# Fitting a minibinder to TsaE

A phenylalanine on a glutamate-rich loop marks this site on TsaE, a tRNA threonylcarbamoyladenosine biosynthesis protein from a Woeseiaceae bacterium. A 78-residue minibinder meets it mainly through its strands. All structures and binding outcomes here are computed, and none has been measured.

Target sequence: MNIKLFLKNEQSTNLLGLIFTKILNSHKEGLVVSLKGEMGSGKTTLVRAIIKELGHVGSVPSPTYTLIEPYRISNKPIYHIDLYRIEEDLELEFIGWNDFEANSLIFIEWPERVHRVYKSSDIMIDFDLDIEGRKVKIKSMSSKGTSLIKNIESEIKLQKNIIIL

Starting binder: GYILRLIREFRKTKKRGAKLDVIRPDGLRVSFYVIRRKSGKLVFHVLIRDPQGMIRLLLIDSAEDLEAYYEEVARKAQ

Modelled complex:
């Protein structure tokens, strides 16, 4: 299953983040959300919006140089991971890839840098730059991902500020 | 010290990486990694697992800094 969206501006990205958070708050299982797109395409903006709406107080720095930014919100472990600077798949062993708690919410930027990570996703979000905004494709990669994307699509249809393509 | 000697020996090998684990009485599990990139450059990571399973990653700039961090971890293990 996939949905195609147009996000006019940062406010639209933040609204998408709010919608994701609404659905994620009722989801107790672990989830892997991977984000593809060029630098500056809106990946980090979306993840920041979600983490803040989930209840994080404080900064949400980009993990490009730190590789992992950990958060714990209401006993749920959350990891924001950026693989842009990873040079080899062996390096995944050194970030604790196999040791995350089963209920973890994991956001991965640049999943295509390591194919193993790319294929472990439940949801893939692909940001494509456009002159007038962003084209965003949200694709399910698992049955869990399909269930969540259906709920996200239903919430989007209730909004006026996100365009379904 | 100990870490610097281990890194010196690691440099003599062709191994891609090495790990040292420290398990503290307070339940922290700390893994010290040295990684050899294809360029030959060494990269140093410290992976910290708390008793609740939360993972934190520290990127360490040098062998000397890794040694200093090991000494801090080992000191608190006493």
């Amino acid at each position: 299953m996939n949905i195609k969206l147009f996000l006019k501006n940062e406010q639209s990205t933040n609204l998408l983040g709010l919608i994701f958070t609404k659905i994620l708050n009722s989801h107790k299982e672990g989830l892997v959300v991977s984000l593809k797109g060029e630098m500056g395409s809106g990946k980090t903006t979306l993840v920041r919006a979600i983490i803040k709406e989930l209840g994080h107080v404080g900064s949400v720095p980009s993990p490009t140089y730190t590789l992992i930014e950990p958060y714990r919100i209401s006993n749920k472990p959350i990891y924001h991971i950026d693989l842009y600077r990873i040079e080899e798949d062996l390096e995944l062993e050194f970030i604790g890839w196999n040791d995350f708690e089963a209920n973890s919410l994991i956001f991965i930027e640049w999943p295509e840098r390591v194919h193993r990570v790319y294929k472990s996703s439940d949801i893939m979000i692909d940001f494509d730059l456009d002159i007038e905004g962003r084209k965003v494709k949200i694709k399910s990669m698992s049955s869990k991902g399909t269930s969540l994307i259906k709920n996200i699509e239903s919430e989007i249809k209730l909004q006026k500020n996100i365009i379904i393509l | 010290g100990y870490i610097l000697r281990l890194i010196r020996e690691f440099r003599k090998t062709k191994k891609r990486g090495a790990k040292l684990d420290v398990i503290r009485p307070d339940g922290l599990r700390v893994s010290f990694y040295v990684i050899r990139r294809k360029s030959g450059k060494l990269v140093f990571h410290v992976l910290i697992r708390d008793p609740q399973g939360m993972i934190r990653l520290l990127l360490i700039d040098s062998a000397e800094d890794l040694e200093a961090y090991y000494e801090e971890v080992a000191r608190k293990a006493q």

Each step mutates the parent, meaning the best design so far. Residues belong to the binder unless assigned to the target.

## Step 1

Q: Arg16 forms a salt bridge with target Glu88, which Lys38 also touches. Arg37 pairs with target Glu87 and Glu91, and Leu59 lies against target Thr66 and Leu67. If R16E/R37Y/K38L/L59M were the only difference from the parent, would binding remain the same?

A: No, it is predicted to fall sharply. Tyr37 hydrogen-bonds to target Glu91, but the salt bridges of both arginines vanish. Removing positive charge beside an acidic loop probably hurts.

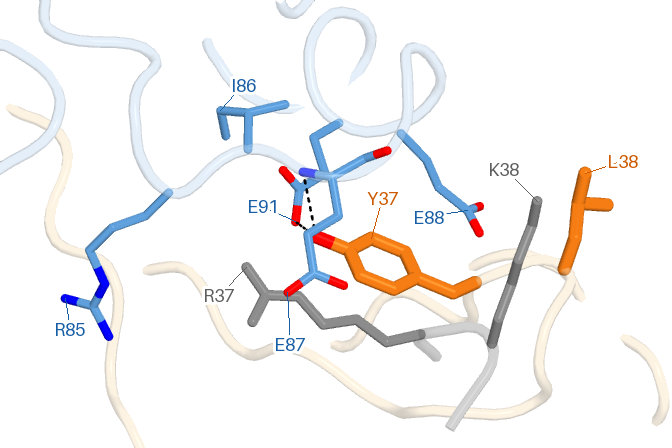
R37Y/K38L near target Glu87, Glu88 and Glu91, with old side chains gray, new ones orange and target residues blue. These views use one predicted model apiece and draw its polar contacts as dashes; the discussion ignores those that don't recur across predictions.

## Step 2

Q: Arg16 and Arg49 pair with target Glu88 and Asp99 respectively, while Met54 and Ile55 rest against target Tyr79. Is R16L/R49Y/M54I/I55E expected to increase affinity?

A: No; a large decrease is expected. The binder cannot be placed reliably. Lost salt bridges and a new carboxylate near target Asp99 are plausible causes.

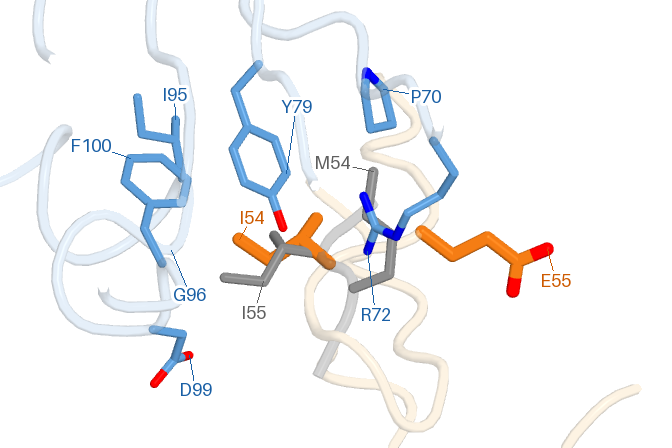
M54I/I55E with target Pro70, Tyr79, Asp99 and Phe100.

## Step 3

Q: Leu47 touches target Ile95, Arg49 and Ile55 meet target Asp99, and Gly53 grazes target Glu101. What happens to binding with L47I/R49F/G53E/I55V?

A: Predicted binding drops steeply, leaving no dependable arrangement to inspect. A more negative binder may suit this acidic patch poorly, though no mutation is isolated.

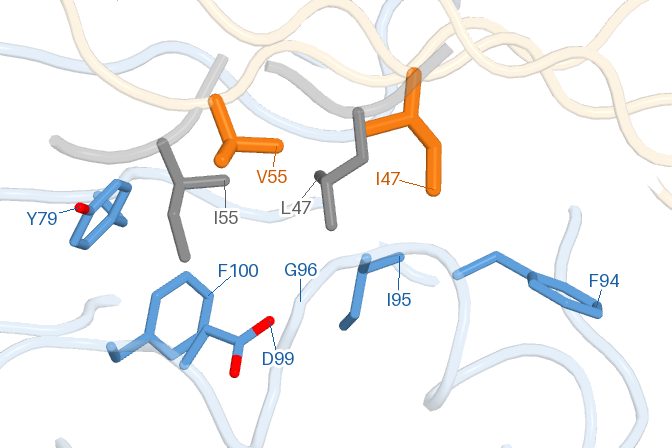
I55V/L47I with target Tyr79, Ile95 and Phe100.

## Step 4

Q: Arg16 contacts target Glu88 and Leu90, and Gly53 skims target Tyr79 and Glu101. With only R16K/G53R changed, would binding remain the same?

A: No, modelled binding would be far weaker, with an uncertain geometry. Added positive charge is evidently not enough. Lysine may lack the reach, or position 53 may need glycine's small size and flexibility.

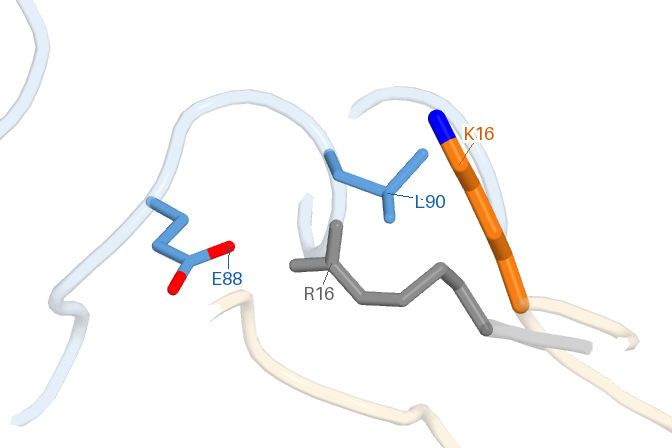
R16K with target Glu88 and Leu90.

## Step 5

Q: Arg37 and Arg49 pair with target carboxylates, while Gly53 and Ile55 sit by target Tyr79. Is R37K/R49I/G53K/I55K expected to increase affinity?

A: No; a severe decrease is expected, and no trustworthy complex emerges. One possible cost is putting a charge where Ile55 meets the target's aromatic rings.

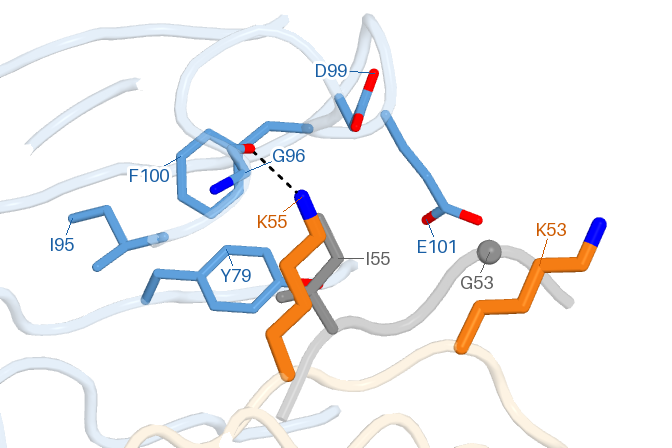
I55K/G53K with target Tyr79, Phe100 and Glu101.

## Step 6

Q: Arg16 and Arg37 engage the target's glutamates, Ile35 touches target Phe94, and Ile55 touches target Tyr79 and Phe100. Suppose R16M/I35K/R37Q/I55L is introduced. What happens to binding?

A: Computed binding decreases greatly, so the starting design remains the parent. The new contacts are unclear, but both charge pairing and nonpolar packing probably suffer.

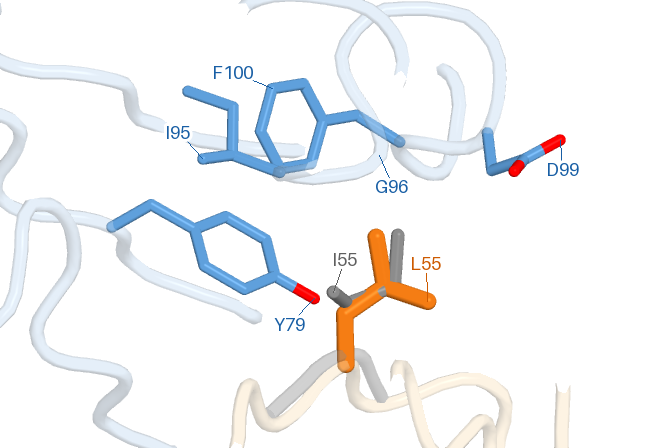
I55L with target Tyr79, Asp99 and Phe100.

## Step 7

Q: Ile35 touches target Phe94, and Leu59 touches target Thr66 and Leu67. His45 only brushes target Leu67 and Phe94, as Arg56 does target Pro70. If I35V/H45F/R56K/L59M were the only difference, would binding remain the same?

A: No, it is predicted to increase greatly, and this becomes the parent. The binder shifts, and Phe45, on strand 3, nestles among target Leu67, Ile86, Glu91 and Ile95. Val35 meets target Glu91 and Phe94, Lys56 pairs with target Glu69, and Met59 hydrogen-bonds backbone to backbone with target Tyr65. Fuller hydrophobic packing and strand pairing may both help, but the credit belongs to the set.

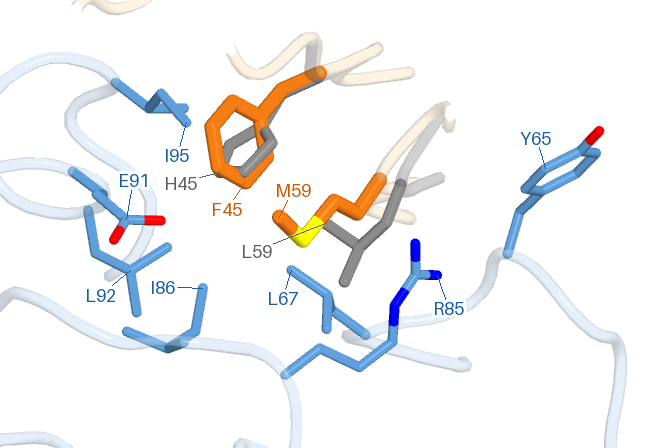
L59M/H45F with target Tyr65, Leu67 and Ile86, the old binder laid onto the new pose.

## Step 8

Q: Ile3, in the first helix, has no lasting contact with the target. Is I3M expected to increase affinity?

A: No; little change is expected, and the parent stays. Methionine makes no steady contact either, which likely explains the result.

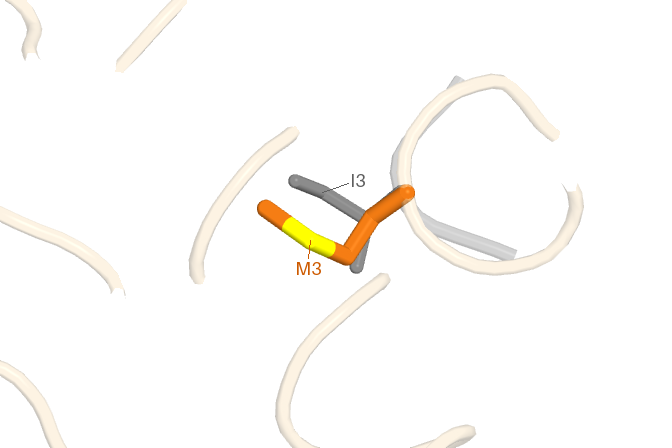
I3M, with no target residue near enough to draw.

## Step 9

Q: Gly17 grazes target Phe94, Phe45 occupies the hydrophobic patch, Gln52 touches target Arg72, and Lys56 pairs with target Glu69. What happens to binding with G17Y/F45V/Q52E/K56I?

A: Predicted binding falls sharply, and the binder's placement becomes doubtful. Losing the aromatic ring and the salt bridge could explain this, though the other mutations may contribute.

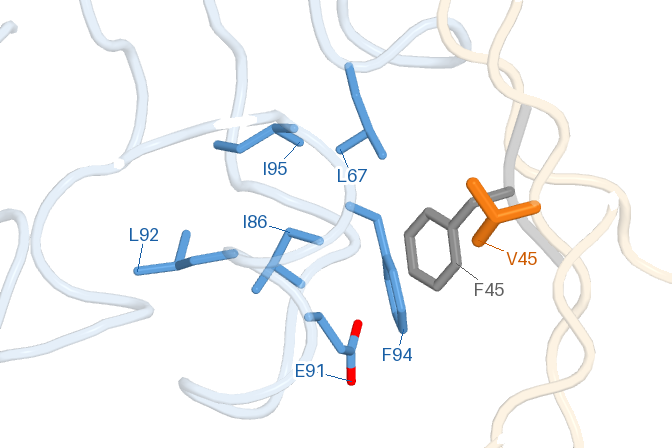
F45V with target Leu67, Ile86 and Ile95.

## Step 10

Q: Met59 lies against target Leu67 and Arg85 and bonds to the backbone of target Tyr65. If M59L were the only difference, would binding remain the same?

A: Yes, it is predicted to stay about the same, and Met59 is kept. Leucine preserves that packing and bond, suggesting that methionine is not the key to step 7.

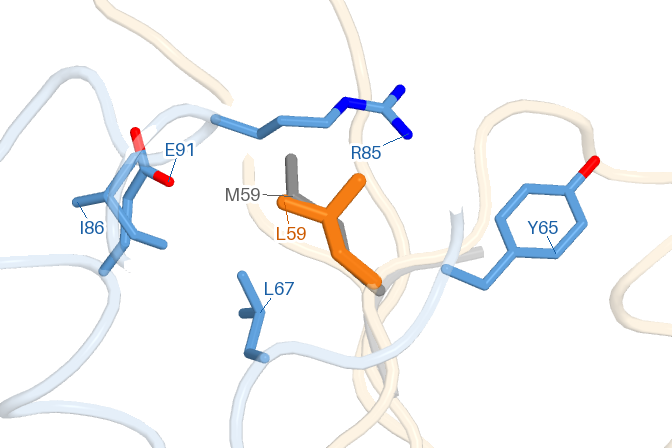
M59L with target Tyr65, Leu67 and Arg85.

## Step 11

Q: Gly17, on strand 1, scarcely reaches target Phe94. Is G17L expected to increase affinity?

A: Yes, an increase is expected, and Leu17 is carried forward. Its own contact remains marginal and does not explain the gain. Elsewhere, Phe45 trades target Ile95 for target Leu92 and Phe94, and Arg49 regains its bridge to target Asp99. Replacing glycine may steady the strand.

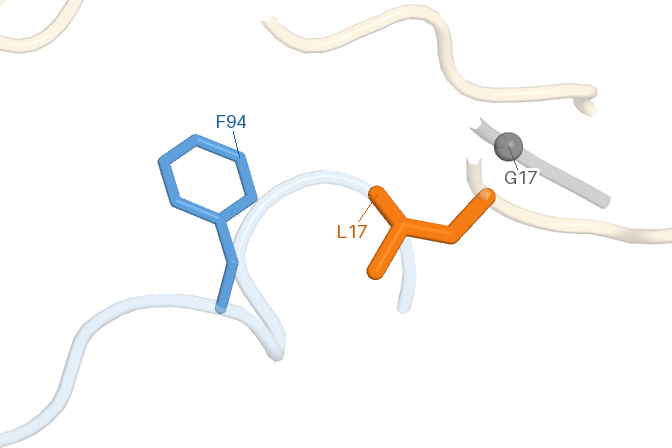
G17L with target Phe94.

## Step 12

Q: Arg8, in the first helix, makes no steady target contact. What happens to binding with R8E?

A: Modelled binding stays put, and so does the parent. Glu8 also leaves the target untouched, so the charge reversal is probably too remote to matter.

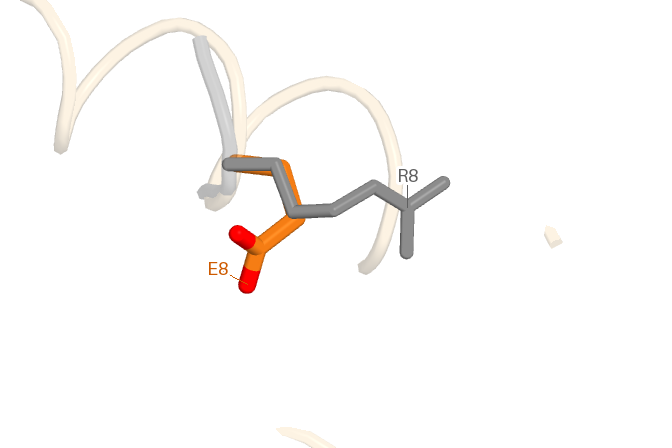
R8E, with no target residue within drawing range.

## Step 13

Q: Lys38, in a loop, touches target Glu88, and Val43, on strand 3, touches target Glu91. With only K38F/V43I changed, would binding remain the same?

A: No, it is predicted to decrease. Phe38 keeps the backbone hydrogen bond to target Glu88, but Ile43 disengages and Asp61 loses its bridge to target Arg85. Those losses, or less positive charge near the acidic loop, may be responsible.

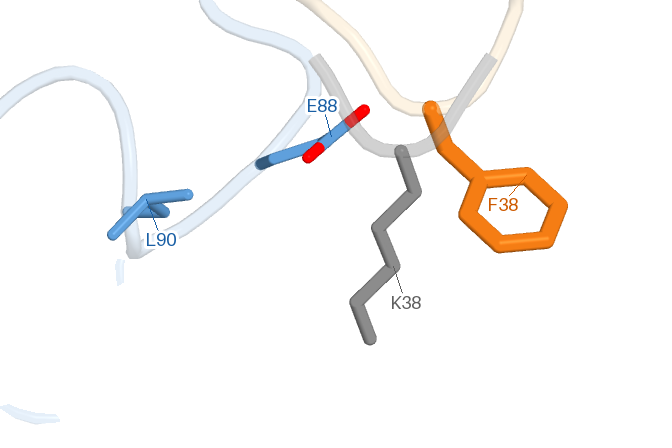
K38F with target Glu88 and Leu90.

## Step 14

Q: Neither Arg29, on strand 2, nor Ile60, on strand 4, consistently touches the target. Is R29E/I60F expected to increase affinity?

A: Yes, an increase is expected, and both mutations enter the parent. Phe60 reaches target Tyr65 and Leu47 gains target Phe94 and Ile95, although Lys38 releases target Glu88. Glu29 makes no steady contact, so aromatic packing is the likelier cause.

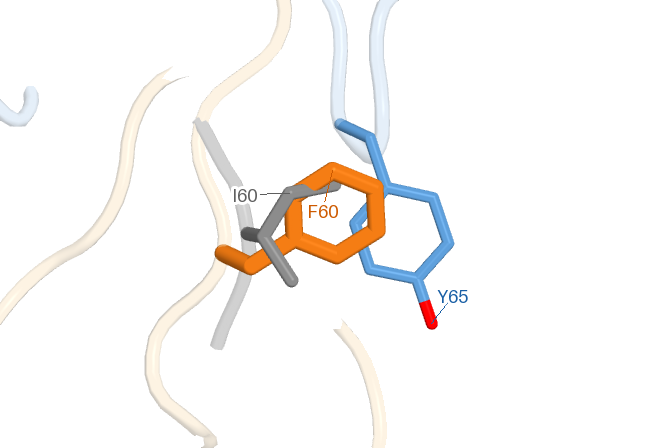
I60F with target Tyr65.

## Step 15

Q: Leu47 rests on target Phe94 and Ile95, and Leu58 on target Tyr65 and Thr66. Leu17 skims target Phe94, and Asp65 skims target Tyr65. What happens to binding with L17E/L47S/L58M/D65S?

A: Computed binding decreases greatly. Glu17 touches target Phe94, but Ser47 loses contact and Met58 retains little. Thinning the hydrophobic face probably accounts for much of the drop.

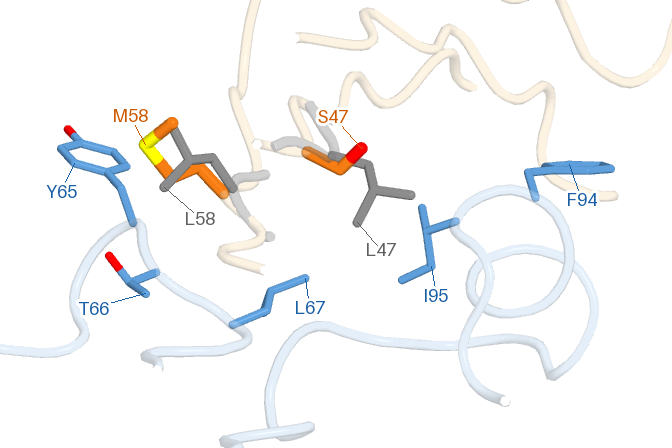
L58M/L47S with target Tyr65, Thr66, Phe94 and Ile95.

## Step 16

Q: Arg16 pairs with target Glu88, and Leu47 covers target Phe94 and Ile95. If R16M/L47N were the only difference, would binding remain the same?

A: No, it is predicted to be far weaker. Met16 disengages, and Asn47 hydrogen-bonds to the backbone of target Phe94. That bond apparently cannot replace the lost packing and salt bridge.

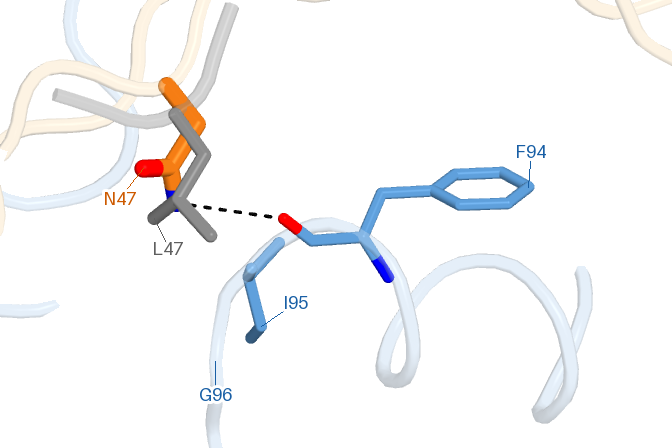
L47N with target Phe94, Ile95 and Gly96.

## Step 17

Q: Phe60 lies against target Tyr65. Is F60V expected to increase affinity?

A: No; a decrease is expected. Valine, like the earlier isoleucine, fails to hold that contact. This single mutation supports the idea that the ring drives the gain in step 14.

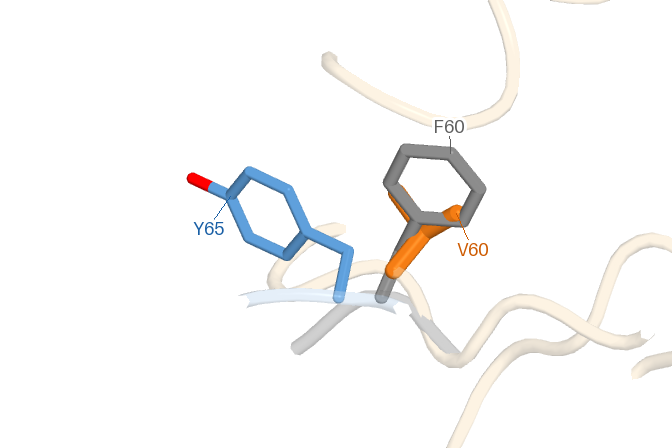
F60V with target Tyr65.

## Step 18

Q: Asp61, in a loop, pairs with target Arg85, while Lys19, Pro25 and Ser62 have no steady target partners. What happens to binding with K19R/P25V/D61E/S62T?

A: Predicted binding stays about level, and the parent is retained. Glu61 only brushes target Arg85, and Arg49 loses its bridge to target Asp99, so those pairings may contribute little here.

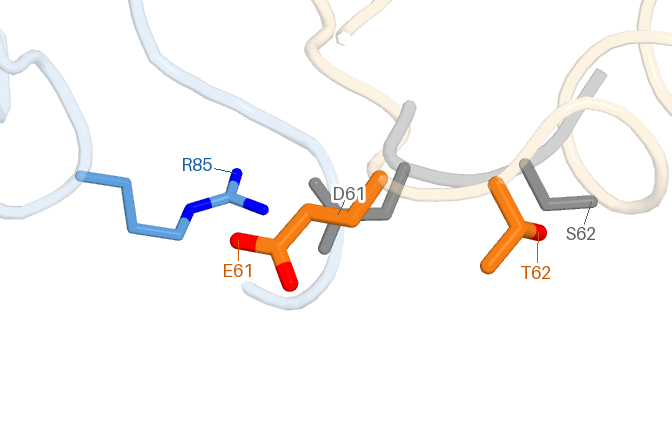
D61E/S62T with target Arg85.

## What the target wants

The best design comes from step 14 and carries G17L/R29E/I35V/H45F/R56K/L59M/I60F. Its interface is confidently modelled, and its predicted binding is far better than that of the start.

Final binder: GYILRLIREFRKTKKRLAKLDVIRPDGLEVSFYVVRRKSGKLVFFVLIRDPQGMIKLLMFDSAEDLEAYYEEVARKAQ

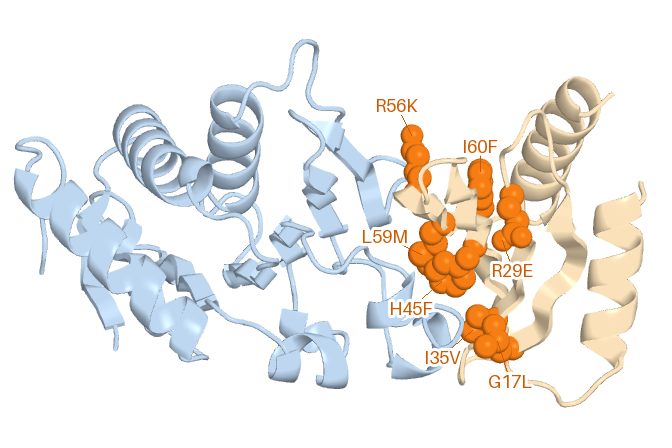
The final complex, with the target pale blue, the binder pale orange and side chains that differ from the start as orange spheres.

The predictions favor a hydrophobic sheet face around target Phe94, with an aromatic ring at binder position 45 and leucine at 47. On strand 4, they favor Met54 and Ile55 beside target Tyr79, nonpolar residues at 57 to 59, and a ring at 60 for target Tyr65. The backbones of Leu57 and Met59 pair with the target's, and leucine serves about as well at 59. Leucine is preferred to glycine at 17, perhaps indirectly.

At the rim, the favored design sets Arg16 and Arg37 against target Glu87, Glu88 and Glu91, and Lys56 against target Glu69. The bridges from Arg49 and Asp61 look more dispensable, and the mutations tried in the first helix matter little.

The predictions disfavor removing positive charge near the acidic loop, polar residues at 47 or 55, valine at 45 or 60, and large charged replacements for Gly53. Apart from position 60, these warnings rest on combined mutations, so each points to a likely risk whose individual cost is unknown.